# A nanobody against ribosomal protein uS8

The target is the small ribosomal subunit protein uS8 from Candidatus Berkelbacteria.

Target sequence: MTDTLSDLLTRLRNATMASKELVMVKPSRAVTAVLKVLEEEGFVIKTSTTEDHCEVRLNTAQPIIHIKRLSKPGIRRYVKSSAIPRPRTGLGLIVISTPKGVLSGNQARKQKVGGELICEVW

Starting nanobody: QVQLQESGGGLVQPGGSLRLSCAASGDVFSIYSMGWYRQSPGKQRELVATILVKSPRDHVYSVKGRFTISRENAKNAWYLQMNSLKPEDTGVYYCHALLTDDEESWGQGTQVTVSS

Computed backbone of the complex, before any changes:
Amino acid sequence: MTDTLSDLLTRLRNATMASKELVMVKPSRAVTAVLKVLEEEGFVIKTSTTEDHCEVRLNTAQPIIHIKRLSKPGIRRYVKSSAIPRPRTGLGLIVISTPKGVLSGNQARKQKVGGELICEVW
Amino acid sequence: QVQLQESGGGLVQPGGSLRLSCAASGDVFSIYSMGWYRQSPGKQRELVATILVKSPRDHVYSVKGRFTISRENAKNAWYLQMNSLKPEDTGVYYCHALLTDDEESWGQGTQVTVSS
Repeated sequence: MTDTLSDLLTRLRNATMASKELVMVKPSRAVTAVLKVLEEEGFVIKTSTTEDHCEVRLNTAQPIIHIKRLSKPGIRRYVKSSAIPRPRTGLGLIVISTPKGVLSGNQARKQKVGGELICEVW
Repeated sequence: QVQLQESGGGLVQPGGSLRLSCAASGDVFSIYSMGWYRQSPGKQRELVATILVKSPRDHVYSVKGRFTISRENAKNAWYLQMNSLKPEDTGVYYCHALLTDDEESWGQGTQVTVSS
């Protein structure tokens, strides 16, 4: 059984492969928080909840070419704000879970908070 | 499991061109995206170009306009065309696959050297 975040990433990849604009995912606090970061960064146009499901509208002009889980059960990756990885060559973003919520790596550095690395996206 | 084999590296003069090849074997239908990365001397491995494998649209990204990633479906092969090469392009170039189950695969690397 994949965890809820791994399920989200798989569904996002599957929808992207099929060139679908809409994908349904199982809602949770973690899933919703990650989607908010993706929306702020332009990979997701909008998310909305309908009858116990989370409907995600993908930005086909900025497709998710790469999305990979960084911290998994059994291999947790925690970093201080000063050690948050930067995306290579300026491409993409890091999603990190912090005491101030789920943030992009840039936002976490600006707020001087560290946390658990969730995924990398571009 | 997916296995990746790079080829086509070598020595080239500044301004020259080189075409790298990546052949994939094994569970190739599980590949979500393919990419080319490079590791220059003294630097971290960095993305050069990437392509979504099964999109009806060619969603291609290349960090440098001089480099183009392409595919040959009949051979499960991907290519990196490198034009107008510069000494800073010297490094080891790696083929990379991200699978639909979040696993990745890397090739062994092929050396590209750009010098007079």

Residues are numbered sequentially along each chain, not by an antibody convention. All structures and changes in binding described here are predictions, not measurements.

The nanobody sits across a target helix bearing Arg13, Thr16 and Met17 and a strand running from Ile65 to Arg69. Its CDR1 touches both, while CDR2 reaches the helix, the strand and the loop residues Ser19 and Pro63. CDR3 brings acidic side chains to the target's Arg13, Lys68 and Lys72, and the framework meets Leu91 and Trp122. Each round tests one substitution against the incumbent, the best design so far.

## Round 1: Y32D

The binder's Tyr32, in CDR1, rests against the target's Arg13, Thr16, Met17 and Ile65 and hydrogen-bonds to the Ile64 backbone. Computationally, the binder carrying Y32D compares unfavorably with the incumbent. No reliable placement emerges, probably because a short carboxylate cannot cover this largely nonpolar patch.

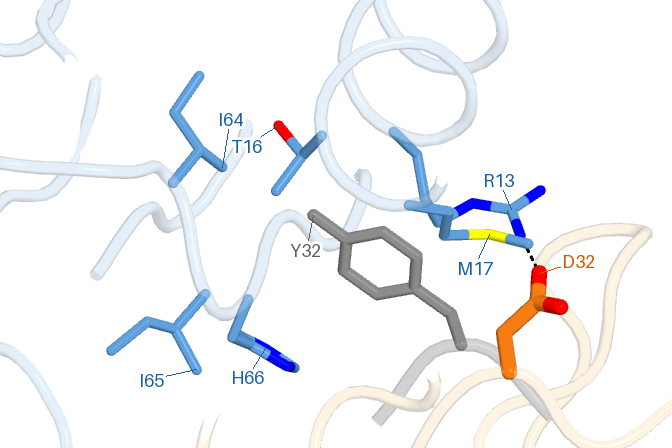
Y32D near the target's Arg13, Thr16, Met17 and Ile65, with the old side chain gray, the new one orange and target residues blue. Dashes in these pictures mark polar contacts in a single prediction; only those that persist from model to model count as bonds in the text.

## Round 2: H59Q

In the binder's CDR2, His59 touches the target's Pro63. H59Q is predicted to leave affinity about the same. Glutamine keeps the contact, suggesting that the ring is dispensable, but the incumbent stays.

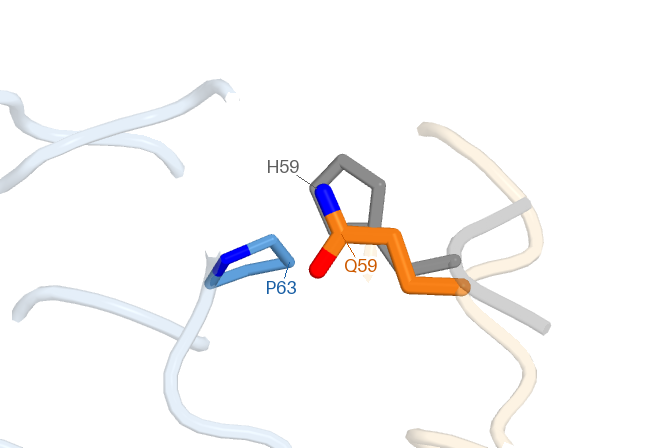
H59Q beside the target's Pro63.

## Round 3: S33R

The binder's Ser33, in CDR1, hydrogen-bonds to the backbone of the target's Ile65. In the modelled complex, S33R is an affinity-reducing change. The binding mode becomes uncertain; arginine may be too long for a site so near the target's main chain.

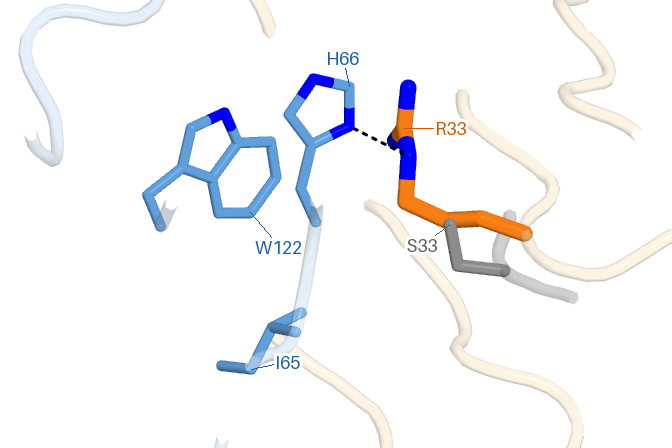
S33R with the target's Ile65, His66 and Trp122.

## Round 4: L98V

Leu98, in the binder's CDR3, lies against the target's His66 and Lys68. The predicted effect of L98V is weaker binding. The variant finds no dependable position, and the shorter valine plausibly falls short of the strand.

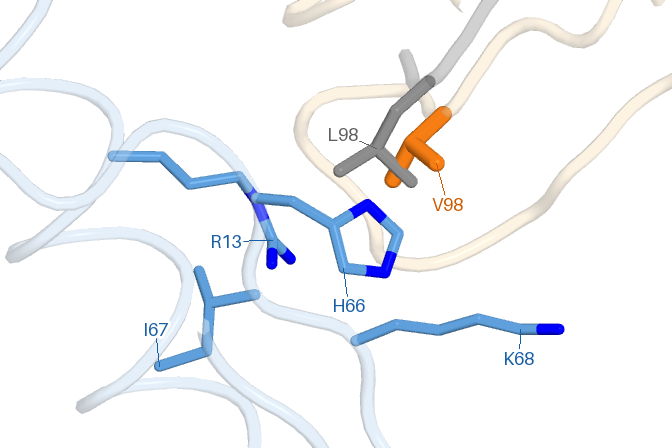
L98V near the target's His66, Ile67 and Lys68.

## Round 5: D102T

The binder's Asp102, in CDR3, forms salt bridges with the target's Arg13 and Lys72 and hydrogen-bonds to Lys68 and the Arg69 backbone. Given D102T, the model expects diminished binding. The complex is poorly defined, presumably because threonine offers this basic patch no negative charge.

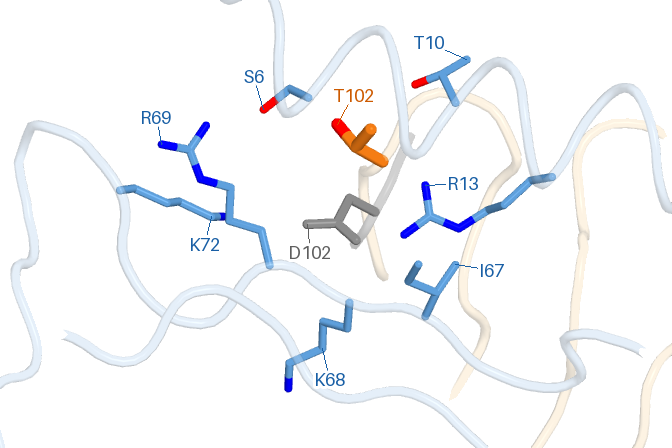
D102T among the target's Arg13, Lys68, Arg69 and Lys72.

## Round 6: Y32N

Asparagine replaces the binder's Tyr32, which spans the target's helix and Ile65. Computationally, this binder fares worse than the incumbent. It cannot be placed reliably, and since asparagine is neutral, charge alone is unlikely to explain the Y32D result.

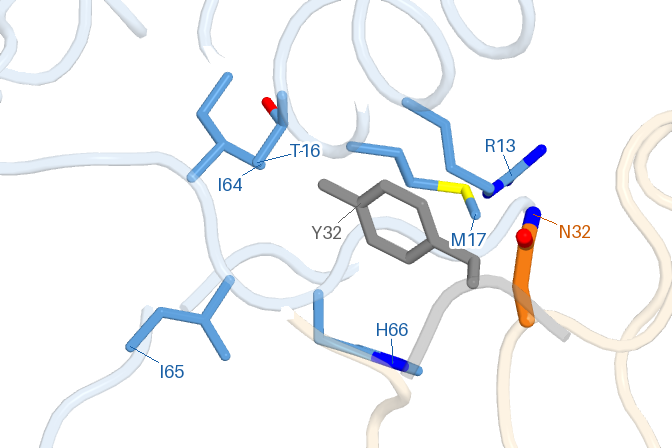
Y32N near the target's Arg13, Thr16, Met17 and Ile65.

## Round 7: H59M

Methionine takes the place of the binder's His59, next to the target's Pro63. H59M is predicted to compromise affinity. No trustworthy arrangement results. Glutamine's tolerance hints at a preference for polarity, though the proline contact does not explain why.

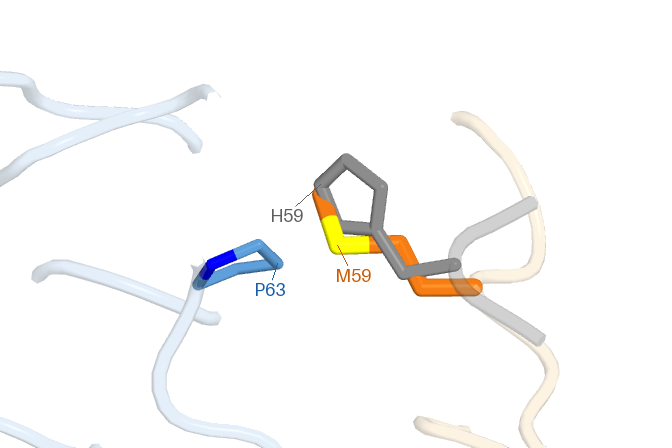
H59M beside the target's Pro63.

## Round 8: K54M

Lys54, in the binder's CDR2, leans on the target's Met17. In the modelled complex, K54M reduces affinity. The docking is uncertain, and because methionine roughly preserves lysine's nonpolar stem, the missing amine may be responsible.

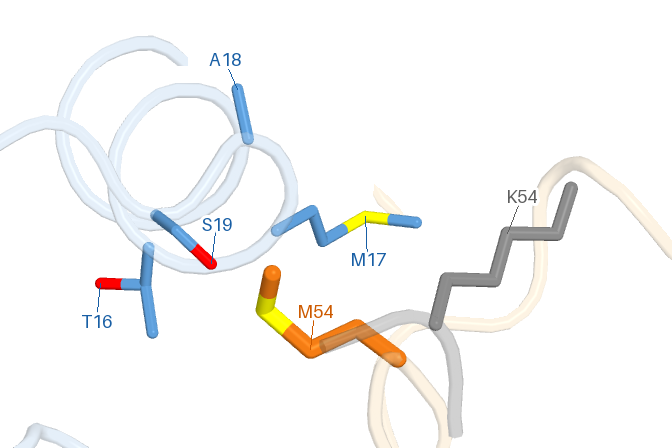
K54M with the target's Thr16, Met17, Ala18 and Ser19.

## Round 9: K54L

The binder's Lys54, still against the target's Met17, now becomes leucine. The expected effect is that binding weakens. Again no clear complex forms in the model, suggesting that a nonpolar neighbor does not by itself call for a hydrophobic residue.

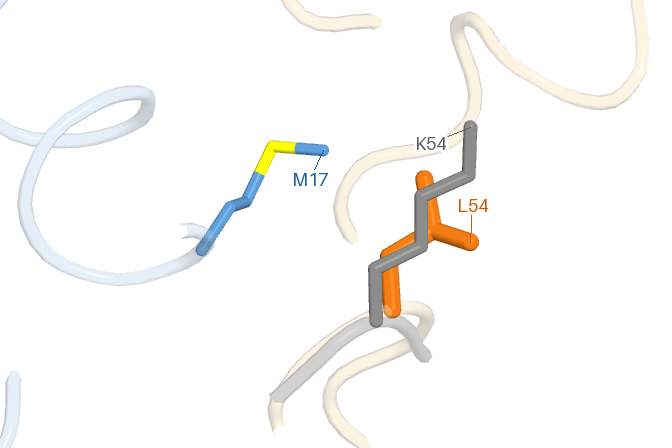
K54L beside the target's Met17.

## Round 10: D102E

Glutamate replaces the binder's Asp102, which pairs with the target's Arg13 and Lys72 and touches Lys68 and Arg69. Given D102E, the model expects improved binding, and the variant becomes the incumbent.

Glu102 keeps the Arg13 salt bridge, the Lys68 contact and the bond to the Arg69 backbone, but loses the Lys72 bridge and its backbone bond to Lys68. Elsewhere, the binder's Ser55 gains a hydrogen bond to Ser19, Tyr32 leaves Thr16, and Glu104 nears the target's like-charged Glu120. The longer acid may seat the loop more comfortably, but these mixed changes do not clearly explain the gain.

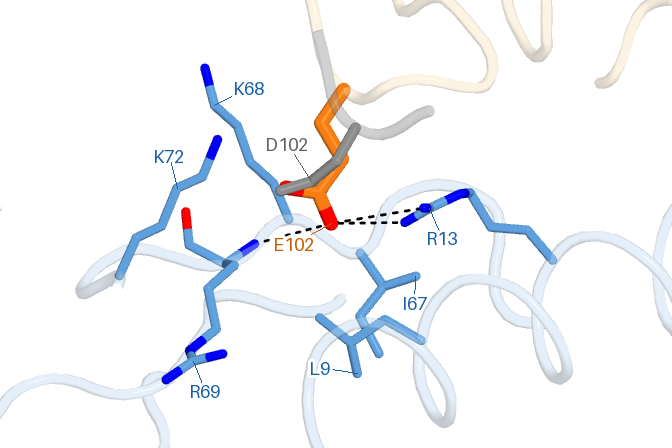
D102E among the target's Arg13, Lys68, Arg69 and Lys72.

## Round 11: L98F

In the new incumbent, the binder's Leu98 touches only the target's His66. Computationally, the binder carrying L98F compares very favorably, and it takes over as incumbent.

Phe98 lies along His66, Ile67 and Lys68, where its broad ring probably covers the strand more fully than leucine can. The binder's Tyr32 regains Thr16, Ser33 rests against Ile65, and framework Tyr37 reaches Thr89, while Glu104 loses its close packing with Lys68.

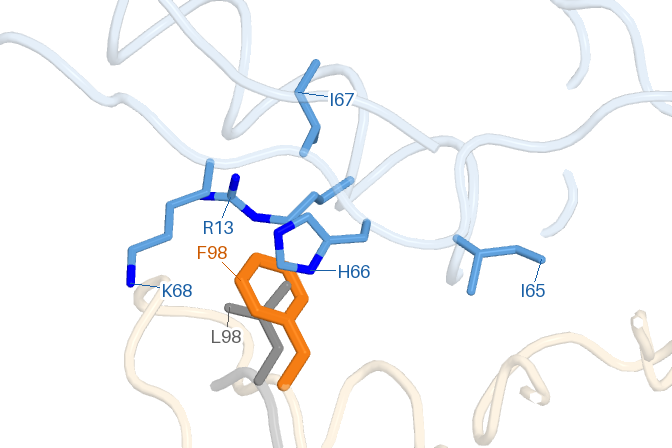
L98F with the target's His66, Ile67 and Lys68.

## Round 12: T100Q

Thr100, in the binder's CDR3, touches the target's Met17 and hydrogen-bonds through its backbone to Arg13. T100Q is predicted to boost affinity and is carried forward.

Gln100 keeps the same contacts, and the visible gains are in CDR2. The binder's Lys54 now hydrogen-bonds to Ser19, and the Ser55 backbone bonds to Ser19 and the Met17 backbone. Pro56 releases Ser19, and Ser33 no longer presses against Ile65. The benefit may therefore be indirect, through a small resettling against the helix.

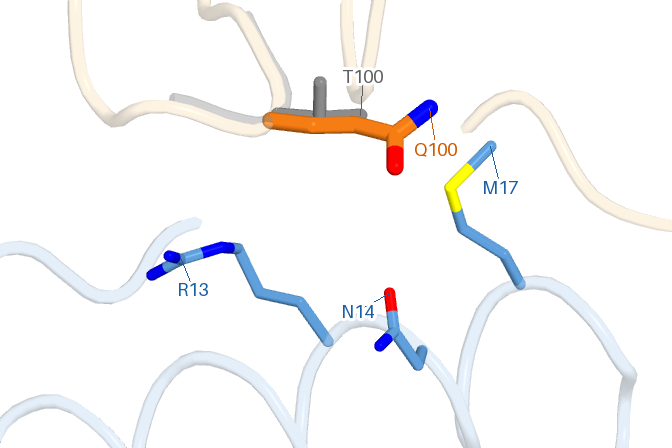
T100Q beside the target's Arg13, Asn14 and Met17.

## Round 13: F98D

Aspartate replaces the binder's Phe98, which covers the target's His66, Ile67 and Lys68. In the modelled complex, F98D sharply reduces affinity. No credible placement remains; any attraction to Lys68 apparently cannot repay the loss of the ring.

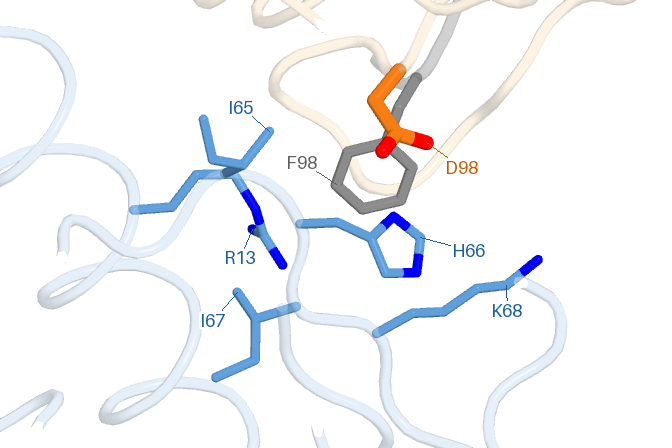
F98D near the target's His66, Ile67 and Lys68.

## Round 14: L52I

The binder's Leu52, in CDR2, now nestles against the target's Thr16, Pro63 and Ile65. The computed effect of L52I is weaker binding.

Isoleucine keeps those neighbors, and the binder's framework gains hydrogen bonds from Tyr37 to Trp122 and from Gln44 to the Pro87 and Arg88 backbone. However, Lys54 loses its bond to Ser19, His59 leaves Ile65, and Leu47 leaves Thr89. Branching nearer the main chain may shift the binder at CDR2's expense.

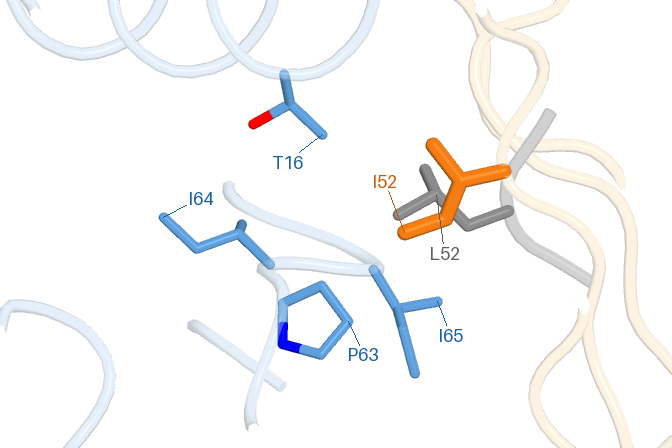
L52I among the target's Thr16, Pro63 and Ile65.

## Round 15: Y32K

Lysine replaces the binder's Tyr32, which contacts the target's Arg13, Thr16, Met17, Ile64 and Ile65. Given Y32K, the model expects greatly diminished binding. The nanobody adopts a different pose, with Lys32 touching Ile65 and Trp122 and hydrogen-bonding to the Ile65 backbone. A flexible cation probably cannot stand in for the ring, especially beside Arg13.

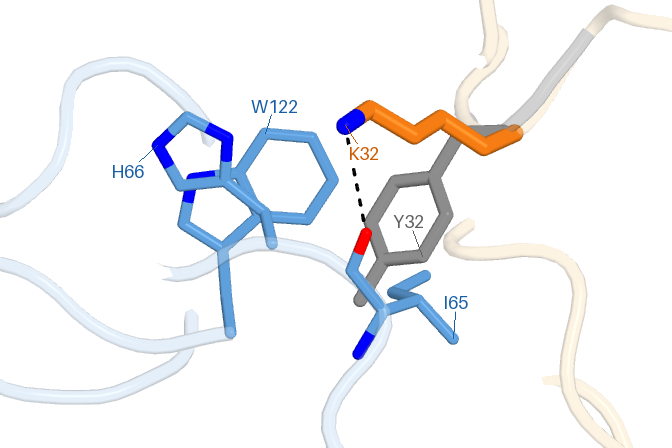
Y32K with the target's Ile65, His66 and Trp122, the incumbent overlaid on the variant's pose.

## Round 16: F98I

The binder's Phe98, along the target's His66 to Lys68, becomes isoleucine. Computationally, this binder compares very unfavorably with the incumbent. Its position is unresolved. Together with the valine and leucine results, this suggests that the site rewards a large, flat side chain over mere hydrophobicity.

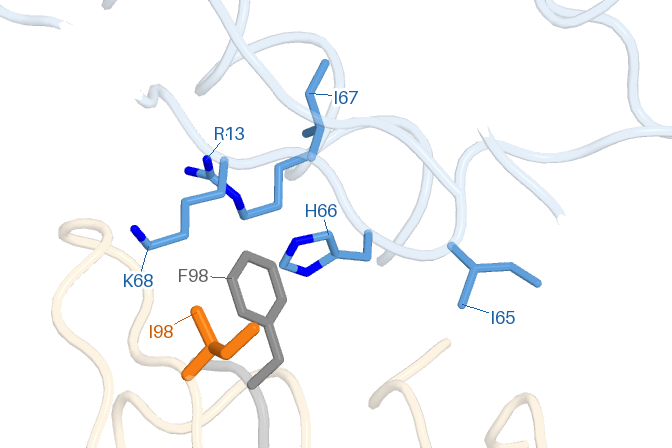
F98I near the target's His66, Ile67 and Lys68.

## Round 17: Y32I

Isoleucine replaces the binder's Tyr32, between the target's helix and the Ile64 backbone. Y32I is predicted to compromise affinity severely. No well-defined complex results, probably because isoleucine supplies neither the ring's breadth nor a hydrogen-bonding hydroxyl.

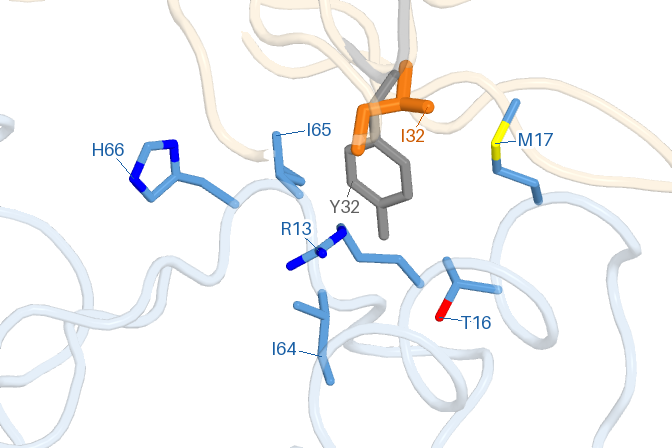
Y32I near the target's Arg13, Met17, Ile64 and Ile65, the variant overlaid on the incumbent's pose.

## The resulting design

The best design carries D102E, L98F and T100Q. It is predicted to bind far better than the starting nanobody, with a confidently modelled interface.

Final sequence: QVQLQESGGGLVQPGGSLRLSCAASGDVFSIYSMGWYRQSPGKQRELVATILVKSPRDHVYSVKGRFTISRENAKNAWYLQMNSLKPEDTGVYYCHAFLQDEEESWGQGTQVTVSS

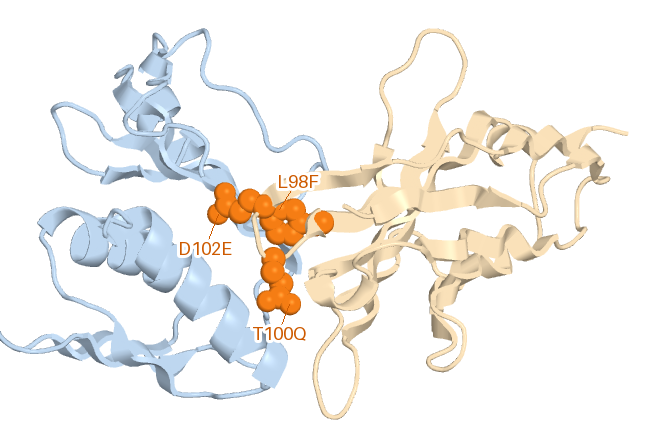
The final complex, with the target pale blue, the binder pale orange and the side chains that differ from the start as orange spheres.

## What this target asks of a binder

The predictions favor aromatic side chains at two binder positions. Tyr32 bridges the target's helix and strand while bonding to the Ile64 backbone, and Phe98 covers His66 to Lys68. Aliphatic or charged replacements fare worse at both, as does asparagine at 32.

Facing the target's Arg13 and Lys68, the predictions favor an acid at binder position 102, with glutamate ahead of aspartate. Glutamine is preferred to threonine at 100, beside the target's Met17. The binder's Glu104 forms salt bridges with Lys68 and Arg88 in the final model, though it lies near Glu120 and its contribution is untested.

Around these anchors, the models favor the binder's small Ser33 against the strand backbone, Leu52 against Thr16, Pro63 and Ile65, Lys54 within reach of Ser19, and a polar histidine or glutamine at 59. They argue against arginine at 33, isoleucine at 52, a neutral threonine at 102, and hydrophobic replacements at 54 or 59, even where the neighboring target residue is nonpolar.